A binder for this site on a response regulator from Terasakiella had to accommodate two kinds of chemistry side by side. A cluster of aspartates lay next to a hydrophobic patch, so one small protein had to meet concentrated negative charge while covering a nonpolar surface. All structures and binding effects described here were computed, and none was measured.

Target sequence: MTKILLVDDDEQIRFAMSEILGSHGYHVRVAENGIQAGQILNDENVDVVLLDIFMPECDGFETIGNIRQNHPDLKIIAMSGYGDSEFEPLRYAKTLGADDALAKPFSAEQMVEMLVRFGCSGKP

Starting binder, a 67-residue miniprotein: PPKKIYIVLIRVDGKRSVEVFDEKEKALKEMEEQAESATKIFGLELDADSPDAKRIVSALRRMVENQ

Predicted complex (target, then binder):
Amino acid sequence: MTKILLVDDDEQIRFAMSEILGSHGYHVRVAENGIQAGQILNDENVDVVLLDIFMPECDGFETIGNIRQNHPDLKIIAMSGYGDSEFEPLRYAKTLGADDALAKPFSAEQMVEMLVRFGCSGKP
Amino acid sequence: PPKKIYIVLIRVDGKRSVEVFDEKEKALKEMEEQAESATKIFGLELDADSPDAKRIVSALRRMVENQ
């Protein structure tokens, strides 16, 4: 079963995303910041990190860089903020080590399709 | 009933809100109107008839009421 680490500082987002991913057969761990994310990654195997780069109390770009430095092969998908007409934050996230990005708003289908492209299928 | 719903989660000055729209354009307009003042904006599209959609919306609204 694919294990996802979801990193977002907002409890509503962690809840909604965990429910959706769970219903598609993913096992979800949640972290509210980069420090918690690092602790989980040190203690557990995770197949993919799904991370909101716009966390006002924590630098999402710094978090991506730290995860990549400590886990060179871990798949990282960044989620961007609304209104980025040029996708420059998504491009910058990829420069720091994210493997791909989801532009908000996105559908559950778009999220699952991206996970499947990384070989991370949910279960029937 | 609409085929899709669009959940918009917004945080402004530490206060959370959840709005649900049955049209994507209305959801995008709300997100655009809040973009400069919000510290968090999240938009998500779900099938309206999904068992998860009703449960998730209800729980999100309760979380806003309990803040």

In the starting model, the binder's third strand paired with the target's loop around Phe106. From that strand, Lys40 reached the target's Asp8, Asp9 and Asp52, and Phe42 lay in the hydrophobic patch. The binder's first helix faced target Tyr82 and Pro105, while its second ran along the target helix spanning Glu11 to Ser23. Each mutant was built on, and compared with, the current lead, which was initially this design. All substitutions were in the binder.

The first mutant, Arg16Gln with Leu28Ile, was classified as neutral for predicted affinity and was not adopted. On the second strand, Gln16 exchanged a salt bridge to target Asp10 for hydrogen bonds to Asp10 and Gln12, which may have compensated. On the first helix, Ile28 kept target Pro105 but lost Tyr82.

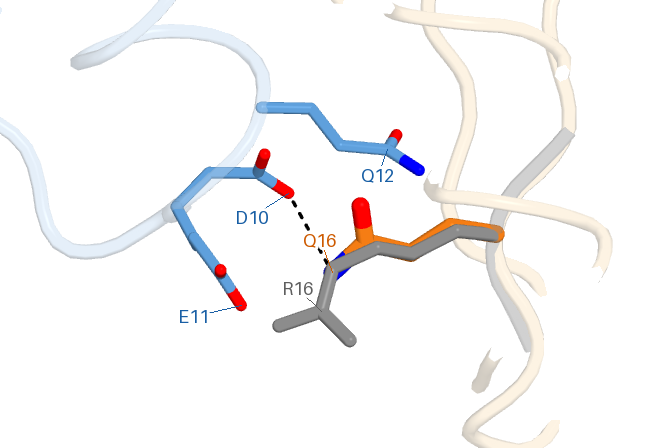
Arg16Gln beside target Asp10, Glu11 and Gln12, with the old side chain gray, the new one orange and target residues blue. Each close-up shows one of several predicted models, with close polar atoms joined by dashes; the discussion ignores those that don't recur across predictions.

The call for Arg11Asp with Phe42Ser was that predicted binding went down. Arg11, on the first strand, had formed salt bridges with target Asp9 and Asp10, whereas aspartate made no lasting contact. Ser42 hydrogen-bonded to target Lys104 but gave up the ring's contacts with Met17, Met79 and Phe106. Either the lost charge pairing or the lost hydrophobic cover could have been responsible.

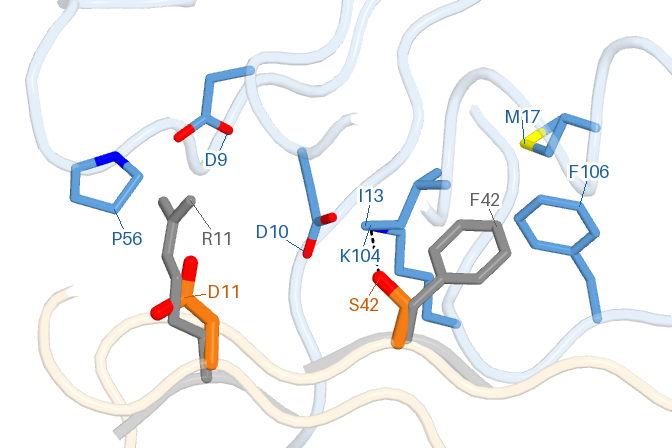
Phe42Ser and Arg11Asp, with target Asp9, Asp10, Ile13, Met17, Lys104 and Phe106.

As a result of Arg11Val and Leu28Phe, computed affinity decreased. Val11 only grazed target Asp10, while Phe28 met the same target residues as leucine had, Tyr82 and Pro105. The missing salt bridges were the more obvious explanation, although a cost from the bulkier ring could not be excluded.

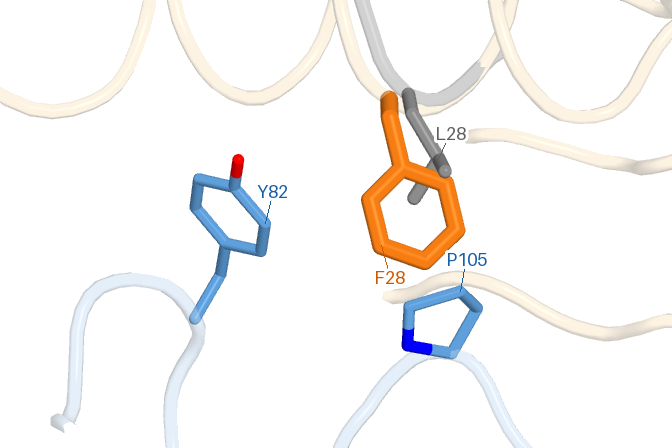
Leu28Phe with target Tyr82 and Pro105.

As a variant of the current lead, Glu45Ser with Asp47Lys was predicted to bind about equally well, and the lead stayed. Ser45 preserved the third strand's backbone hydrogen bonds to target Phe106 and Ala108, which need no glutamate side chain. Lys47 removed a like-charge pairing with target Glu109 but scarcely reached it, perhaps explaining the lack of benefit.

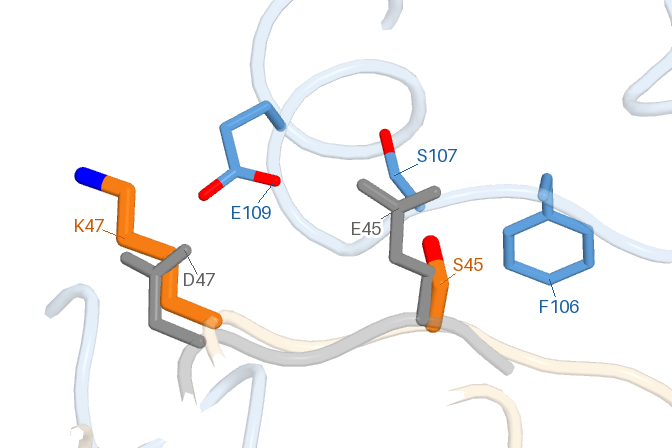
Glu45Ser and Asp47Lys near target Phe106, Ser107 and Glu109.

The Ala35Tyr and Thr39Glu mutant was classified as enhancing predicted affinity and became the current lead. Ala35, on the first helix, had made no stable contact, but tyrosine reached target Phe54 and Tyr82. On the third strand, Glu39 gave up threonine's contact with target Pro56 and only brushed Phe54 and Glu57, while Lys40 lost a hydrogen bond to the Phe54 backbone. New aromatic packing was a plausible source of the gain, but neither substitution was tested alone.

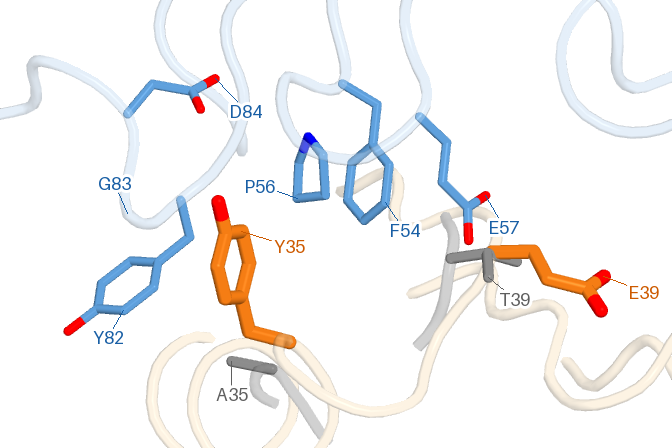
Ala35Tyr and Thr39Glu among target Phe54, Pro56, Glu57 and Tyr82.

For Glu32Lys with Leu44Ile, the call was that predicted binding stayed flat, so neither was kept. Ile44 rested against target Ile20 and Phe106 just as leucine had, suggesting that either aliphatic shape suited this part of the patch. On the first helix, Lys32 and its neighbor Met31 drew away from target Tyr82 without evident cost.

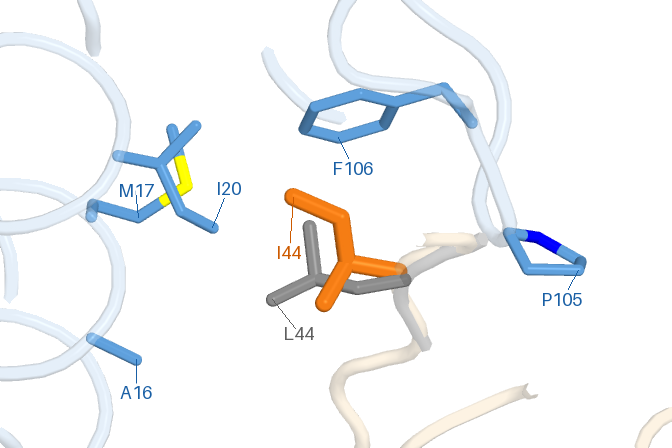
Leu44Ile with target Ala16, Met17, Ile20, Pro105 and Phe106.

With Arg11Gln and Arg16Ile, modelled affinity fell sharply. Both arginines had formed salt bridges with the target's acidic loop. Gln11 was left with a marginal contact to target Asp10, and Ile16 retained only Gln12. Removing both positive charges probably left that loop poorly complemented.

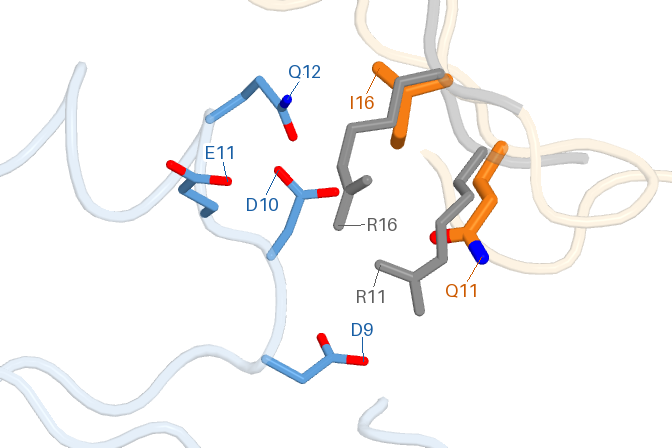
Arg16Ile and Arg11Gln facing target Asp9, Asp10, Glu11 and Gln12.

Against the current lead, Ile41Thr with Glu45Phe was a weaker predicted binder. On the third strand, Ile41 had leaned against target Phe54 and made a backbone hydrogen bond to Lys104, and the smaller, polar threonine kept neither. Phe45 added contact with target Pro105 and a backbone bond to Ala108, which apparently did not make up the difference.

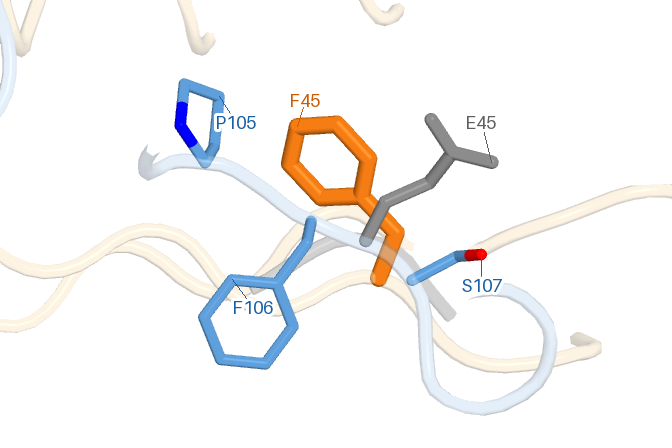
Glu45Phe beside target Pro105, Phe106 and Ser107.

The Leu28Gln and Phe42Asp mutant was classed as reducing predicted affinity. Asp42 formed a salt bridge with target Lys104, but it abandoned much of the hydrophobic patch and put negative charge near target Asp8, Asp10 and Asp52. Repulsion probably offset the new pairing. Gln28 also lost target Pro105 and hardly met Tyr82, so both changes removed nonpolar contact.

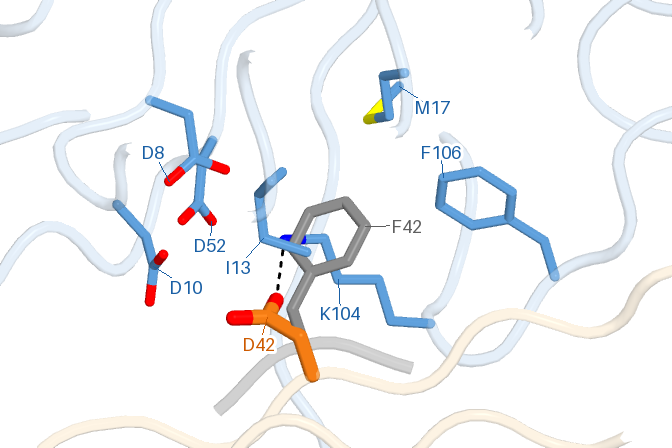
Phe42Asp among target Asp8, Asp10, Ile13, Met17, Asp52, Lys104 and Phe106.

The prediction for Arg16Glu with Glu32Gly was lower binding. Glu16 still touched target Gln12, but it replaced the salt bridge to Asp10 with a likely repulsion. Gly32 lost most of the contact with target Tyr82, and glycine also tends to destabilize helices.

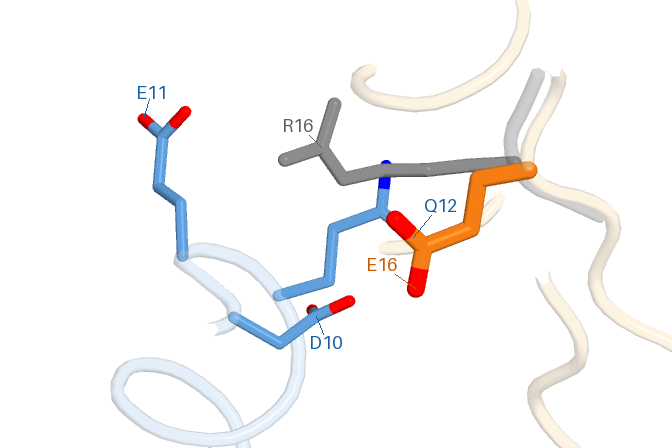
Arg16Glu next to target Asp10, Glu11 and Gln12.

Following Glu39Lys and Ala59Ile, computed affinity decreased steeply. Lys39 lay against target Pro56, where glutamate had made only glancing contacts with Phe54 and Glu57. On the second helix, Ile59 met target Phe15 as alanine had. The contacts did not explain so large a loss, although a branched side chain might have fitted poorly between the helices.

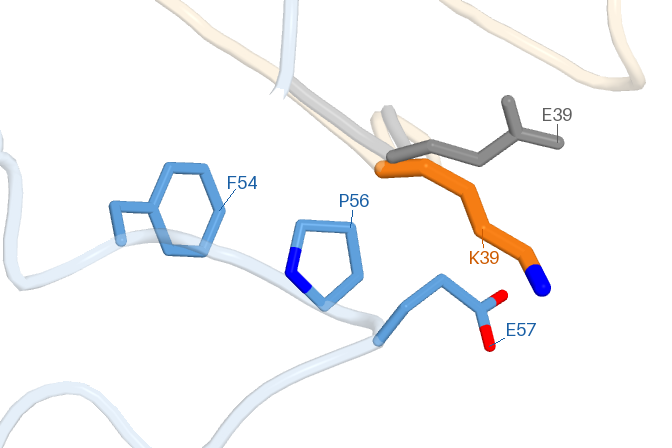
Glu39Lys near target Phe54, Pro56 and Glu57.

The Gly43Phe and Leu60Val variant was predicted to bind far more weakly than the current lead. Gly43 had made a backbone hydrogen bond to target Phe106. Phenylalanine touched Pro105 and Phe106 but lost that bond, suggesting that its bulk disturbed the strand pairing. On the second helix, the shorter Val60 retained little of leucine's contact with target Gln12.

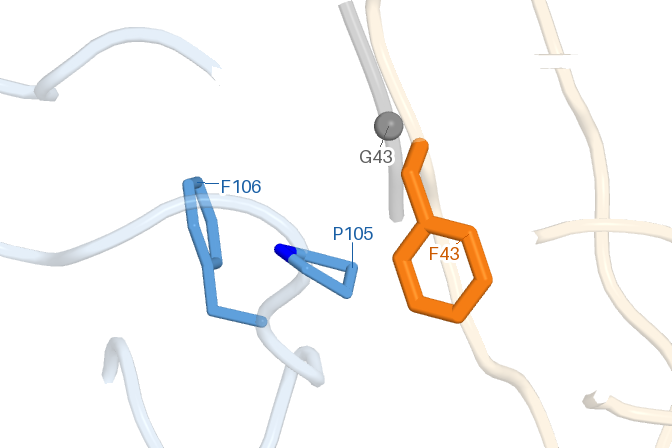
Gly43Phe against target Pro105 and Phe106.

The mutant carrying Phe42Gln and Arg55His was classified as lower in predicted affinity. Gln42 still reached target Ile13, Lys104 and Phe106, but not Met17, Met79 or Asp52, and an amide was probably a poor replacement for the ring. On the second helix, His55 traded a salt bridge with target Glu19 for a hydrogen bond and packing, which may also have cost something.

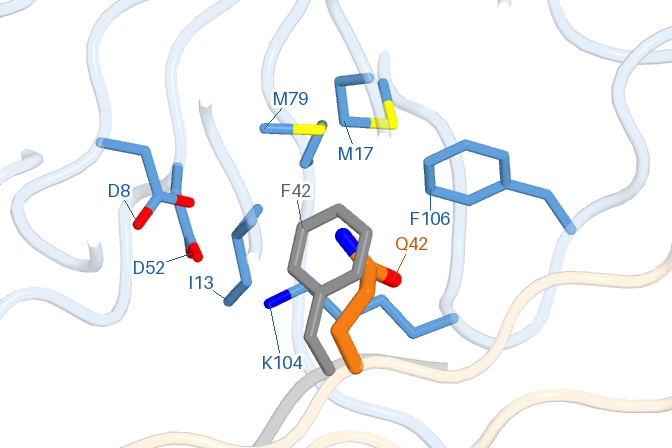
Phe42Gln with target Ile13, Met17, Asp52, Met79, Lys104 and Phe106.

The call for Leu28Phe with Glu45Asn was that predicted binding went far down. Asn45 stayed against target Ser107 but lost the backbone hydrogen bond to Phe106. Phe28 kept only target Pro105, and binder Met31, Glu32 and Ile41 also shed contacts. The pattern suggested that both the first helix and the paired strand had been unsettled.

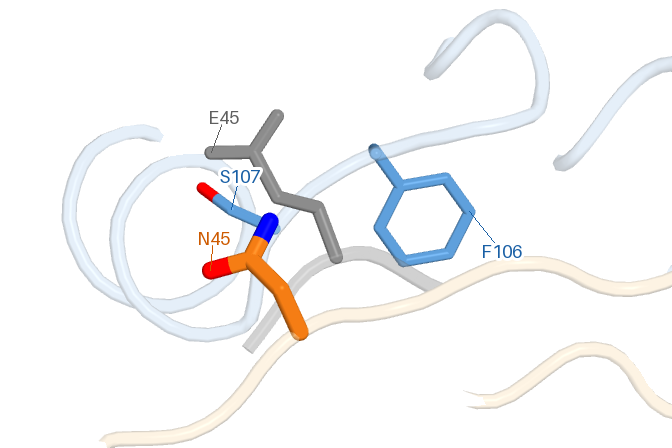
Glu45Asn beside target Phe106 and Ser107.

As a result of Ala38Ile and Ala59Val, modelled affinity decreased. In the loop before the third strand, Ile38 lost alanine's faint contact with target Phe54. Val59 remained against target Phe15, which binder Ile56 and Leu60 now touched too. The contacts offered no clear cause, but this was another loss involving a branched residue at position 59.

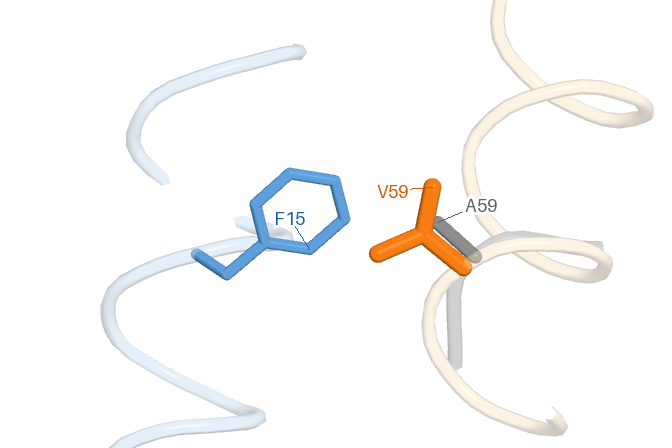
Ala59Val with target Phe15.

Relative to the current lead, Glu39Arg with Ile56Val was a much weaker predicted binder. On the second helix, Ile56 had spanned target Ala16, Glu19 and Ile20, whereas valine reached only Ala16, and binder Leu44 also lost Ile20. Thinner packing was a plausible cause. However, Arg39 settled against target Pro56 just as Lys39 had, so a penalty for a basic residue there remained possible.

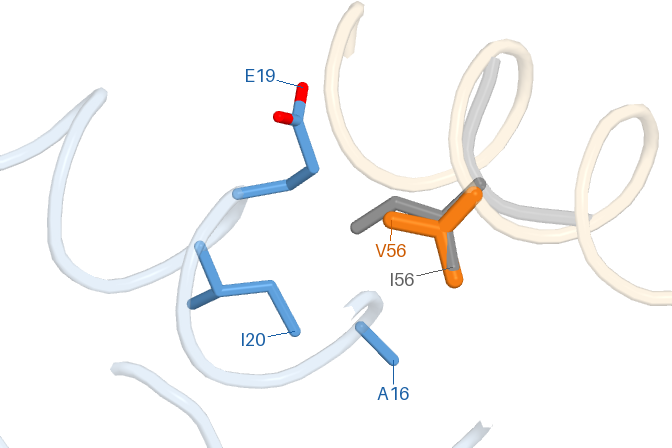
Ile56Val facing target Ala16, Glu19 and Ile20.

The Arg16Met and Asp52Leu mutant was classified as raising predicted affinity and became the current lead. On the binder's second helix, Asp52 had hydrogen-bonded to target Ser23, while leucine lay against Glu19, Ile20 and Ser23, extending the nonpolar cover. Met16 gave up the salt bridge but stayed against target Asp10 and Gln12. Charge at position 16 therefore seemed dispensable with Arg11 present, although the gain could not be assigned to either substitution.

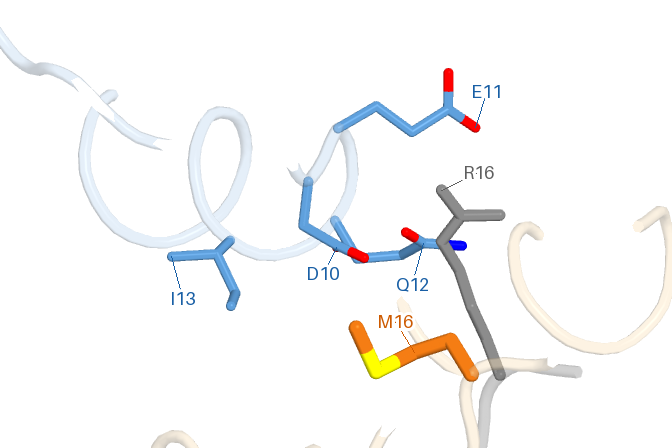
Arg16Met with target Asp10, Glu11, Gln12 and Ile13.

For Tyr35Trp with Phe42Pro, the call was a large drop in predicted binding. Tyr35 had rested against target Tyr82 and Phe42 had filled the hydrophobic patch, but the mutant could not be placed reliably, leaving its contacts unknown. Proline lacks both an aromatic ring and a backbone NH, and may have distorted the third strand. The effect of tryptophan could not be separated.

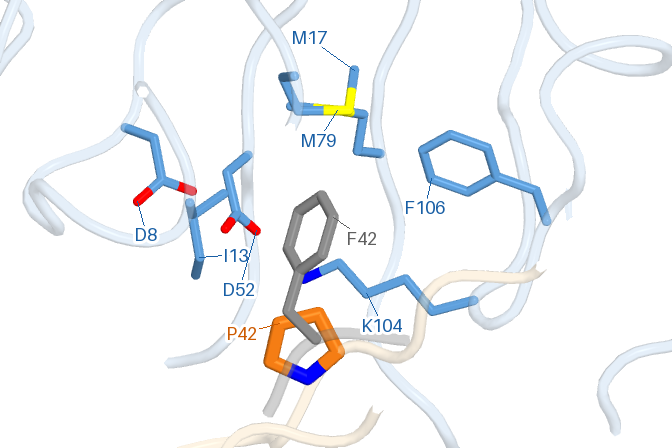
Phe42Pro, laid onto the earlier design's pose, with target Ile13, Met17, Met79, Lys104 and Phe106.

With Gly43Trp and Glu45Ser, computed affinity decreased greatly. Trp43 touched target Pro105 and Phe106 and hydrogen-bonded to the Phe106 backbone, but the backbone-to-backbone bonds from binder positions 41, 43 and 45 disappeared. Ser45 was left skimming target Ser107, Ala108 and Glu109. Since serine had been tolerated in an earlier mutant, bulk at position 43 was the likelier cause.

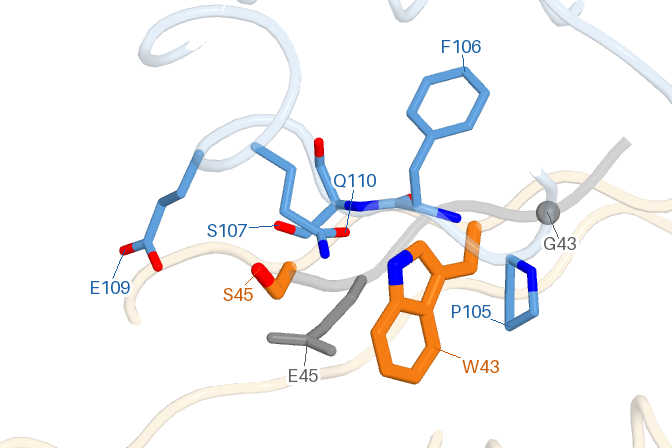
Gly43Trp and Glu45Ser along target Pro105, Phe106, Ser107 and Glu109.

The best design overall carried Arg16Met, Ala35Tyr, Thr39Glu and Asp52Leu. It was predicted to bind far better than the starting design, and its interface was modelled with confidence.

Final sequence: PPKKIYIVLIRVDGKMSVEVFDEKEKALKEMEEQYESAEKIFGLELDADSPLAKRIVSALRRMVENQ

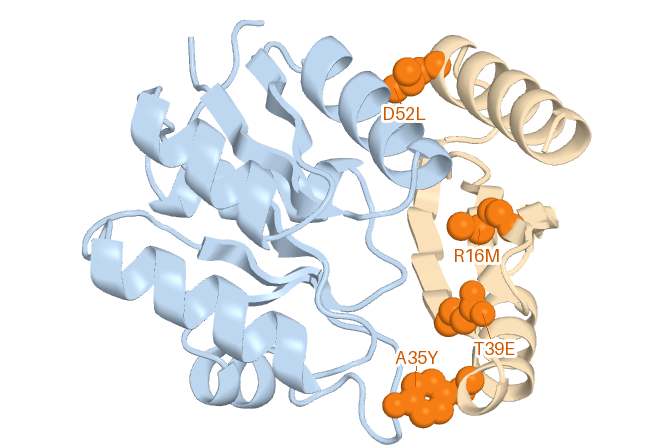
The whole final complex, with the target pale blue, the binder pale orange and side chains that differ from the start as orange spheres.

Because substitutions came in pairs, preferences at single binder positions remained inferences. The predictions favored an intact third strand bonded to the target backbone at Lys104 and Phe106, with nonpolar Ile41, aromatic Phe42, no side chain at Gly43, and leucine or isoleucine at 44. They also favored positive charge toward the target's aspartates, since every mutant lacking Arg11 fared worse. Lys40 supplied further salt bridges but was never varied, while position 16 accepted glutamine or methionine.

Around this core, the predictions favored aliphatic Leu28 or Ile28 near target Pro105 and aromatic Tyr35 against Tyr82. Along the target helix, they favored binder Leu52, Ile56 and Leu60 for packing, Arg55 opposite Glu19, and a small Ala59 against Phe15. The changes to avoid, on this computed evidence, were acidic residues facing the aspartates, polar residues or proline at 42, bulk at 43, and shorter side chains at 56 and 60. Phenylalanine at 28, basic residues at 39 and branched residues at 59 were also suspect, having appeared only in mutants predicted to bind more weakly.